Q: The target is a bacterial ATP-binding protein, or possibly one domain of it: MLVSKPMPVITLNRPTIIYLYGLPGSGKSFLARSLVEVISAAHVSADRLRGELFARPRYDTQEEAIINHLMSYIAGEFLRTGVSVVFDTNAARFSQRRQIRDLARKHKADHLLVWLQIDHETAYGRTQQRDRRTTDEKFAQVMTKNIFDNKVVGMQNPKEESYVVVSGKHSFTSQKSALLNKLYQMGLVGSGTVQTNITKPGLVNLVPNPSAGRVDMSRRGITIE
The starting binder is a nanobody, numbered sequentially along its chain: QVQLVESGGGLVQAGGSLRLSCAASGSIVRFNSVGWYRQAPGKERELVAAIFPPTLTFYADSVKGRFTISRDNAKNTVYLQMNSLKPEDTAVYYCNFLQFKFIDGGLLSSNYWGKGTPVTVSS

Predicted complex (target, then binder):
């Protein structure tokens, strides 16, 4: 292509924590990595933190408690300073999702739960095909069938909770459209931002209008004393 | 860069006490986790105690109730008070600082280790 026009980075109107729910192998981390290329947000990853803390992770309850504690603290510090967060771990239980909503409330931030839906067989198959050389997936737990099934048993599907559904089988382009539409409905992507569809009432107008592109130049390095 | 200097190790009889210190110097950022690891001969390095921000303390089961981690943020120093020492506590003890620096669009982490201080607990 002789000319390439980069897509703008969208700054949300208010700090927001976007948190994820789905089977192991549903594409949560891929969605997280892809989403921070579109919206101005920090990618807070459980697998990356695990790699920083443990040379040989055990993946036991004690290690998971430490990881969850640090993820929440790091996310809270971003939200406190006005930076949106993609919270890249499986918010598998009602209590975890409530804690994330409480964290958002504490910092006067919005929250959005994203449910990545995919069939069990495809999800399990993807856990067996992970490329551990080039991504944070080298810190992901190696998944036997028993480990996969035990994690699934421990999941609690959202009930009486707000969420947006995306297919774990779809391309990011489709997932992005659904996510940006939801963010627009929440008032987080608004007037003066990129719009893509003007033909249907109530739909979020997104790309191709690049005039709303933003570079988040207001974010600062944060040192906690 | 950050330099870590451990002190306070040595030889002690079982039932005795030692206090390890780790002084950090250099480009210290406030958002950090501090910890003590140990490595006995023929074993892998294990986490003994840590302070995760803001105030979460962690102790390995083998030392809970006997060891106390503390820090002095003004001096950038972390301590490990080791009481009721046992021969199985014999190891090289390493200080660890894990620092987090917020930047545009991300978080940088830096992991620093001391050279270690030997502790020998004789029966």
């Amino acid at each position: 292509m002789l000319v390439s026009k980069p897509m703008p980075v969208i700054t949300l109107n208010r700090p927001t924590i976007i948190y994820l729910y789905g089977l192991p192998g549903s594409g949560k981390s891929f969605l997280a990595r892809s989403l921070v290329e579109v919206i101005s947000a920090a990618h807070v990853s459980a697998d990356r933190l695990r790699g920083e803390l443990f040379a040989r992770p055990r993946y036991d309850t004690q290690e998971e408690a430490i990881i969850n504690h640090l993820m929440s603290y790091i996310a809270g510090e971003f939200l406190r300073t006005g930076v949106s967060v993609v919270f890249d771990t499986n918010a598998a239980r009602f209590s975890q999702r409530r804690q994330i909503r409480d964290l958002a409330r504490k910092h006067k931030a919005d929250h959005l739960l994203v449910w990545l839906q995919i069939d069990h067989e495809t999800a399990y198959g993807r856990t067996q095909q992970r490329d551990r050389r080039t991504t944070d997936e080298k810190f992901a737990q190696v998944m036997t069938k028993n480990i996969f099934d035990n994690k699934v048993v421990g999941m609690q599907n959202p009930k009486e909770e707000s969420y947006v559904v995306v297919s774990g089988k779809h391309s990011f382009t489709s997932q992005k459209s659904a996510l940006l539409n939801k963010l627009y409905q929440m008032g987080l992507v608004g007037s003066g931002t990129v719009q893509t569809n003007i033909t249907k009432p109530g739909l979020v107008n997104l790309v191709p209008n690049p005039s709303a592109g933003r570079v988040d130049m207001s974010r600062r390095g944060i040192t906690i004393e | 860069q950050v330099q870590l200097v451990e002190s306070g190790g040595g030889l002690v009889q079982a039932g005795g006490s030692l206090r390890l210190s780790c002084a950090a110097s250099g480009s210290i950022v406030r958002f950090n986790s501090v910890g003590w690891y140990r490595q006995a001969p023929g074993k892998e390095r294990e986490l003994v105690a840590a302070i995760f921000p803001p105030t979460l303390t962690f102790y390995a089961d083998s030392v809970k109730g006997r060891f106390t981690i503390s820090r002095d943020n003004a001096k950038n120093t972390v301590y490990l008070q080791m009481n009721s020492l046992k021969p199985e506590d014999t190891a090289v003890y390493y200080c660890n600082f894990l620092q987090f620096k917020f930047i545009d669009g991300g978080l940088l982490s830096s992991n620093y280790w001391g050279k270690g201080t030997p502790v020998t607990v004789s029966s």
Where do they meet?

A: Mainly along the target's helices. Binder Phe52, Pro53, Pro54, Leu56 and Phe58 in CDR2 cover target Gln62, Ile66, His69, Leu70 and Tyr73, while CDR3 reaches target Glu52, Leu53, Ile74, Glu77 and Phe78. Every structure and every gain, loss or tie here is computed, not measured. Each trial changes the best binder so far, called the reference.

Q: Would p.Arg30Lys + p.Leu56Ile + p.Gly105Leu bind any differently from the starting design?

A: No, essentially no differently in the prediction. In CDR3, Leu105 packs against target Ala41, Ala42, Val83 and Pro201, and binder Ile56 stays on target His69. But CDR1's Lys30 loses arginine's hydrogen bond to the backbone of target Glu225, and some packing on target Tyr73 goes. These may cancel out.

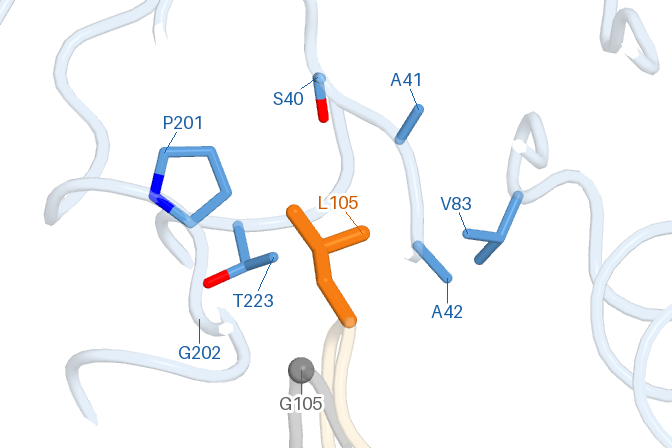
Binder p.Gly105Leu near target Ala41, Ala42, Val83 and Pro201, with the old residue gray, the new orange and the target blue. Throughout, dashed lines are the polar contacts of just the one model drawn; the text goes by what most predictions agree on, which may be fewer bonds.

Q: Any binding penalty from p.Phe100Leu in CDR3?

A: Yes, a predicted penalty. Phenylalanine only grazes target Ile74, and leucine grazes that and target Leu49, so the contacts explain little. The binder shifts, so perhaps the ring supports the loop.

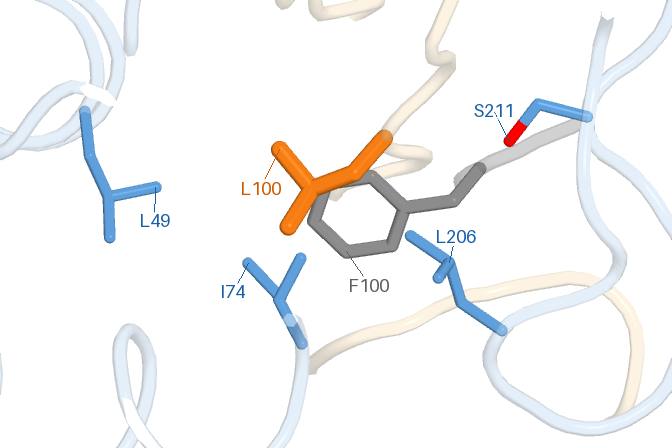
Binder p.Phe100Leu near target Leu49 and Ile74.

Q: Does p.Phe100Gly weaken the interaction?

A: Yes, greatly, by prediction, and the binder cannot be placed reliably. Glycine removes the side chain and loosens the backbone. Taken with leucine, this suggests the position needs bulk.

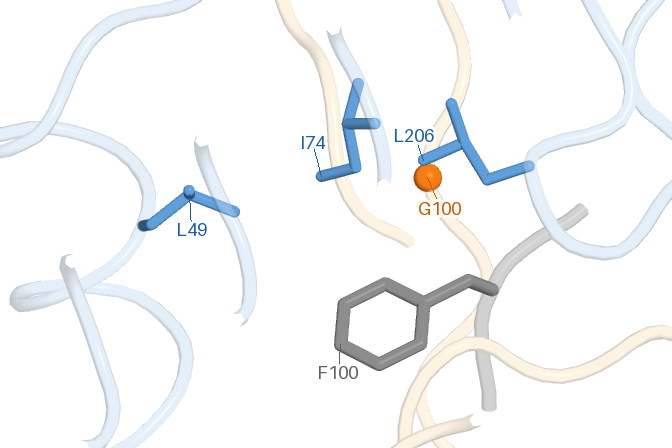
Binder p.Phe100Gly near target Leu49 and Ile74.

Q: Quick sanity check on p.Pro54Asp: gain, loss, or wash?

A: A large predicted loss. Aspartate still meets target Tyr73 and adds His69, but the binder moves and its Leu107 leaves target Ile74. Proline probably stiffens the CDR2 turn and suits an aromatic neighbor better than a charge does.

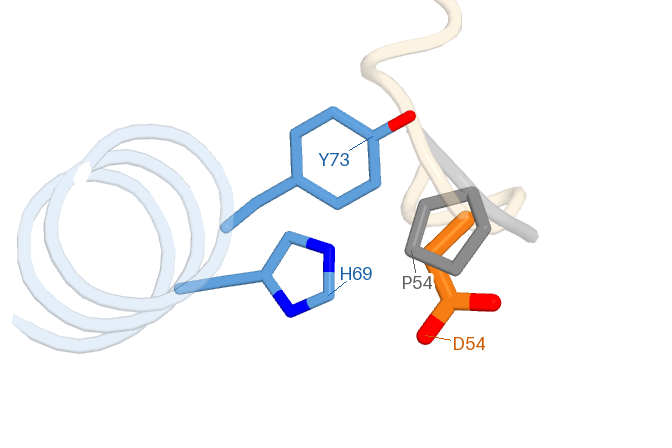
Binder p.Pro54Asp beside target His69 and Tyr73.

Q: Does p.Leu56Thr reduce the binder's hold?

A: No, the modelled hold is about the same. Threonine rests on target His69 as leucine does, while binder Phe58 trades target Gln62 for Ala65 and His69. This spot seems to tolerate a smaller, more polar side chain.

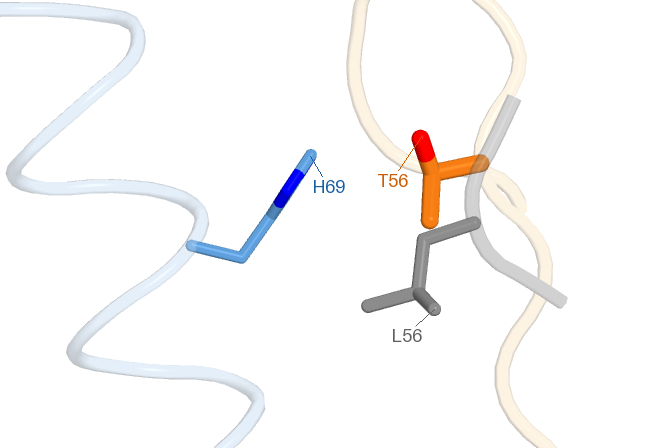
Binder p.Leu56Thr beside target His69.

Q: If p.Leu56Ile + p.Asp104Glu + p.Gly105Ser were the only differences, would binding remain the same?

A: No, it is predicted to fall sharply. Binder Ile56 keeps target His69. In CDR3, positions 104 and 105 exchange faint contacts around target Arg219 for equally faint ones around Val204. That hardly explains the drop, and no single swap can be blamed.

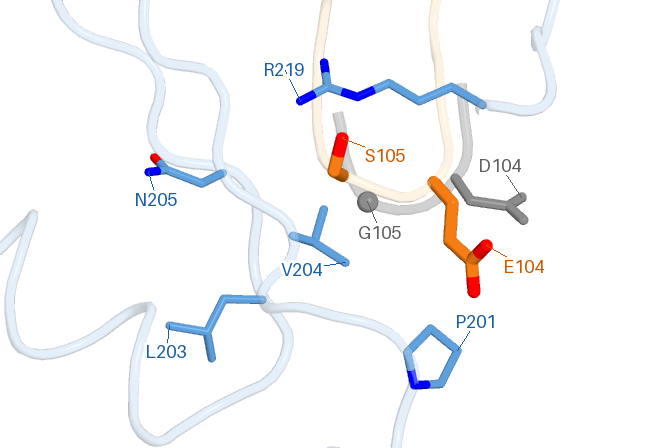
Binder p.Asp104Glu + p.Gly105Ser near target Pro201, Leu203, Val204 and Arg219.

Q: Would p.Leu98His in CDR3 bind any differently?

A: Yes, more weakly in the model. Histidine still sits on target Leu53, but a polar ring is probably a poorer partner for that greasy side chain. Binder Phe31 also loses target Tyr73, and binder Phe102 loses target Glu77.

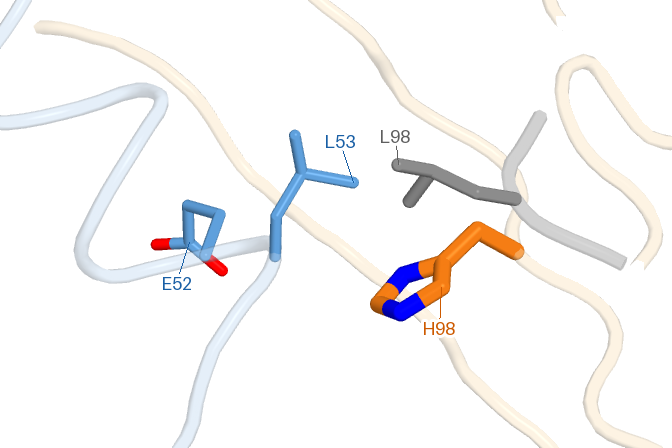
Binder p.Leu98His beside target Glu52 and Leu53.

Q: Any penalty from p.Ser109Ile?

A: None; it's a predicted bonus, and this becomes the reference. The CDR3 serine's hydrogen bond to target Glu52 goes, and isoleucine only brushes target Leu49. However, the binder resettles, with its Phe100 packing on target Leu70 and Tyr73, though its Phe31 leaves Tyr73. The benefit may therefore be indirect.

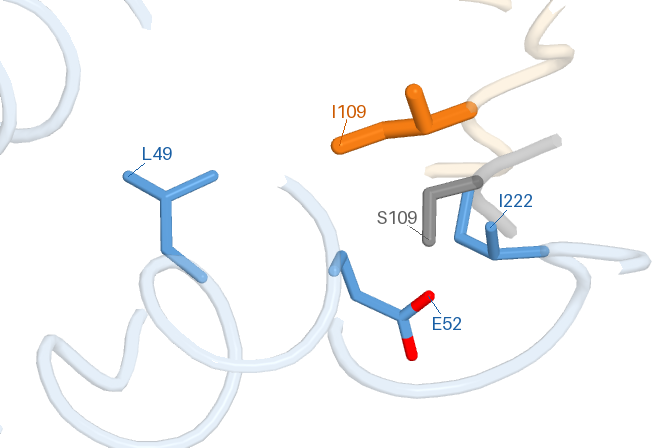
Binder p.Ser109Ile near target Leu49 and Glu52.

Q: Does p.Leu56Tyr + p.Phe102Ile + p.Leu108Ile weaken the interaction?

A: Yes, the computed interaction weakens. Binder Tyr56 adds target Ile66 to His69, but binder Pro53 loses target Leu70. In CDR3, Ile102 keeps target Glu77 and Phe78 without reaching Ile74, and neither residue at 108 makes lasting contact. Thinner hydrophobic packing is a plausible cause, though the swaps can't be separated.

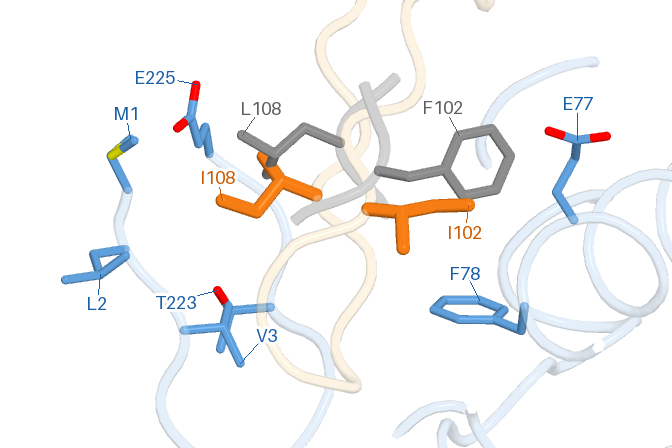
Binder p.Phe102Ile + p.Leu108Ile, shown with target Glu77 and Phe78.

Q: And p.Phe102Leu alone: gain, loss, or wash?

A: A predicted loss. Phenylalanine spans target Ile74, Glu77 and Phe78, whereas leucine keeps only Phe78, and binder Phe100 slips off target Tyr73. In this setting, the smaller side chain apparently covers too little of the helix.

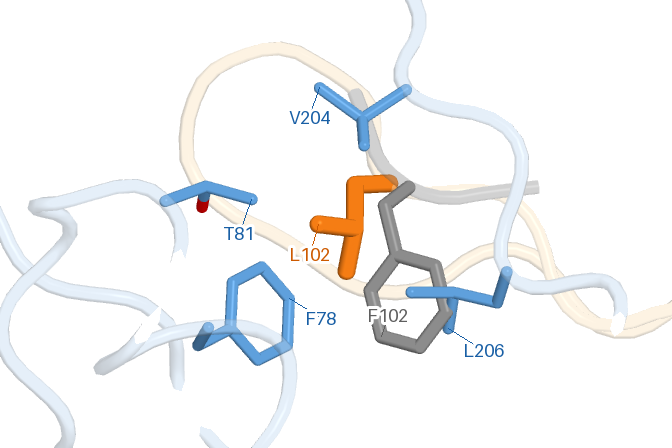
Binder p.Phe102Leu near target Phe78 and Thr81.

Q: Does p.Gly105Phe reduce the hold?

A: No, the predicted hold barely changes. Glycine skims target Ala41, Ala42, Phe78 and Val83, while the ring lies against target Leu203 instead. It may be too large for the original patch.

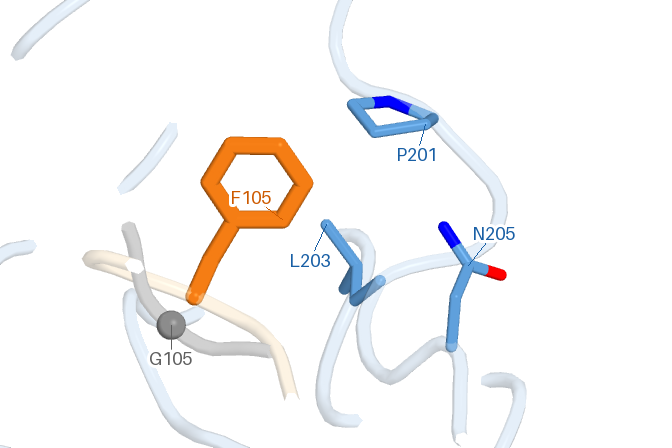
Binder p.Gly105Phe near target Pro201, Leu203 and Asn205.

Q: With p.Asn32Arg + p.Leu56Ala + p.Asp104Gln, would binding remain the same?

A: No, it is expected to decrease. In CDR1, Asn32 hydrogen-bonds to target Tyr73, while arginine finds no stable partner. Binder Phe100 loses Tyr73 too. Binder Ala56 retains target His69, and position 104 stays unengaged. The weaker grip on Tyr73 may matter, but no swap is isolated.

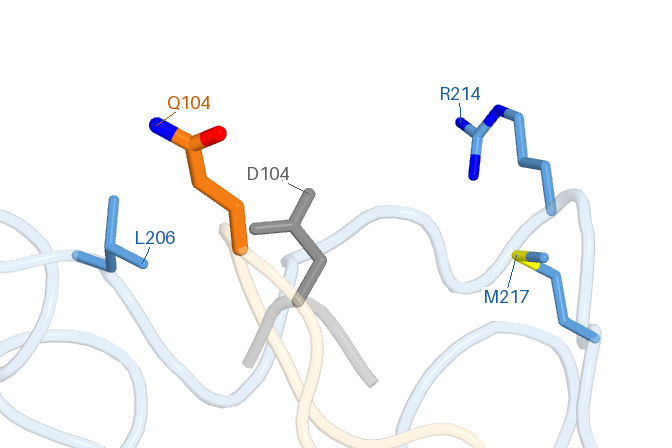
Binder p.Asp104Gln, shown with target Leu206, Arg214 and Met217.

Q: Would p.Phe58Tyr bind any differently?

A: Yes, more weakly by prediction. The ring still packs on target Gln62 and Ile66, and its hydroxyl adds a hydrogen bond to Gln62. The contacts don't explain the loss; possibly the bond fails to repay the cost of stripping water from the hydroxyl.

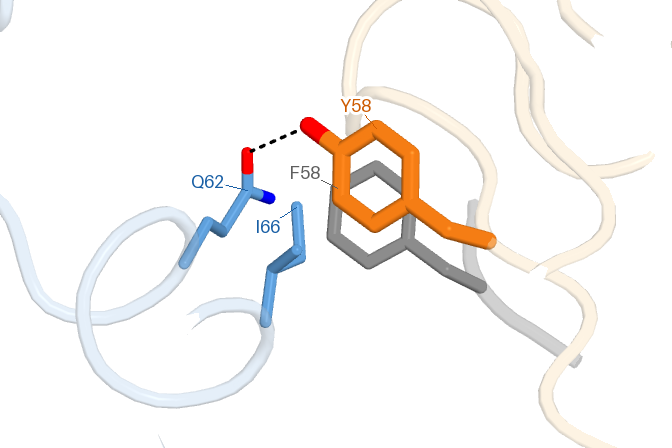
Binder p.Phe58Tyr beside target Gln62 and Ile66.

Q: Any penalty from p.Gly105Thr?

A: None; the model gives a bonus, and the swap joins p.Ser109Ile in the reference. Threonine turns glycine's glancing contacts with target Ala41, Ala42 and Val83 into packing. A compact, branched side chain seems to fit here. Leucine also reaches this patch, but it and serine appear only alongside other swaps, so they are hard to compare.

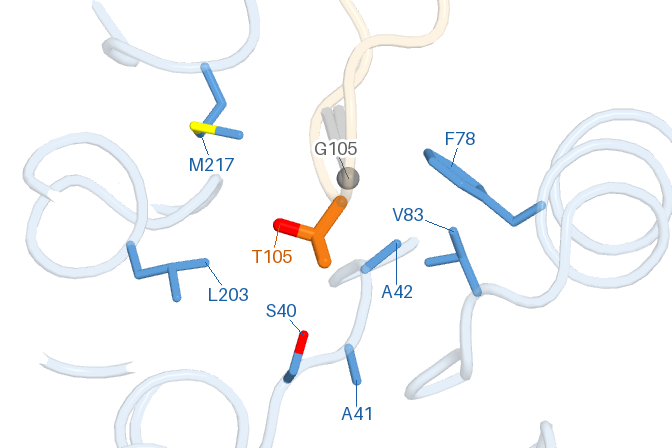
Binder p.Gly105Thr beside target Ala41, Ala42 and Val83.

Q: Does p.Phe31Ile + p.Phe102Leu + p.Gly106Glu weaken the interaction?

A: No, the predicted interaction tightens, and all three are kept. Binder Ile31 packs on target Tyr73 and Glu77, where phenylalanine has no lasting contact in the reference. Binder Leu102 holds target Glu77 and Phe78 but not Ile74, and Glu106, like glycine, just grazes Phe78. Binder Arg30 gains a salt bridge to target Glu77, albeit near the like-charged Arg80, and binder Phe52 reaches target Leu53. Since p.Phe102Leu alone is unfavorable in the earlier reference, its new surroundings may compensate, but the credit belongs to the set.

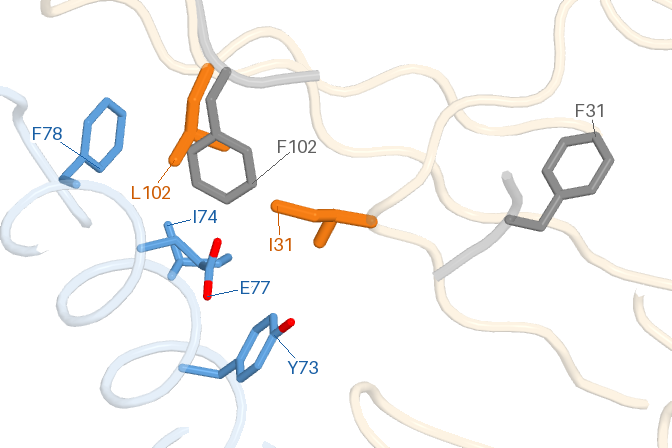
Binder p.Phe31Ile + p.Phe102Leu beside target Tyr73, Ile74, Glu77 and Phe78.

Q: Which design is best overall?

A: The one carrying p.Phe31Ile + p.Phe102Leu + p.Gly105Thr + p.Gly106Glu + p.Ser109Ile, predicted to be far better than the start, with a confidently modelled interface: QVQLVESGGGLVQAGGSLRLSCAASGSIVRINSVGWYRQAPGKERELVAAIFPPTLTFYADSVKGRFTISRDNAKNTVYLQMNSLKPEDTAVYYCNFLQFKLIDTELLISNYWGKGTPVTVSS

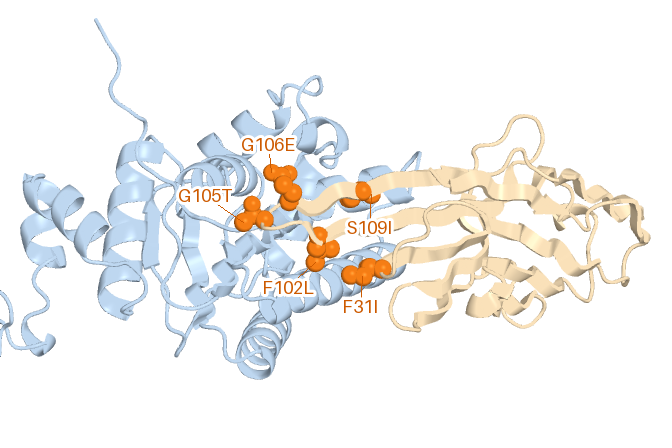
The final complex, with the target pale blue, the binder pale orange and the changed side chains as orange spheres.

Q: So what does this target want from a binder?

A: The predictions favor nonpolar cover for its helices. That means binder Phe52, Pro53, Pro54 and Phe58 over target Ile66, Leu70 and Tyr73, Leu98 on target Leu53, and bulky Phe100 by target Leu49 and Ile74. They also favor compact Thr105 by target Ala41 and Val83, and Ile109, which ends up against target Arg48 and Glu52. Salt bridges from binder Arg30 to target Glu77 and framework Glu44 to target Arg56 accompany this packing, while binder position 56 looks tolerant.

They disfavor shrinking binder position 100, putting aspartate at 54, histidine at 98 or tyrosine at 58, and replacing Phe102 with leucine on its own. An extra hydrogen bond is no guarantee of a predicted gain.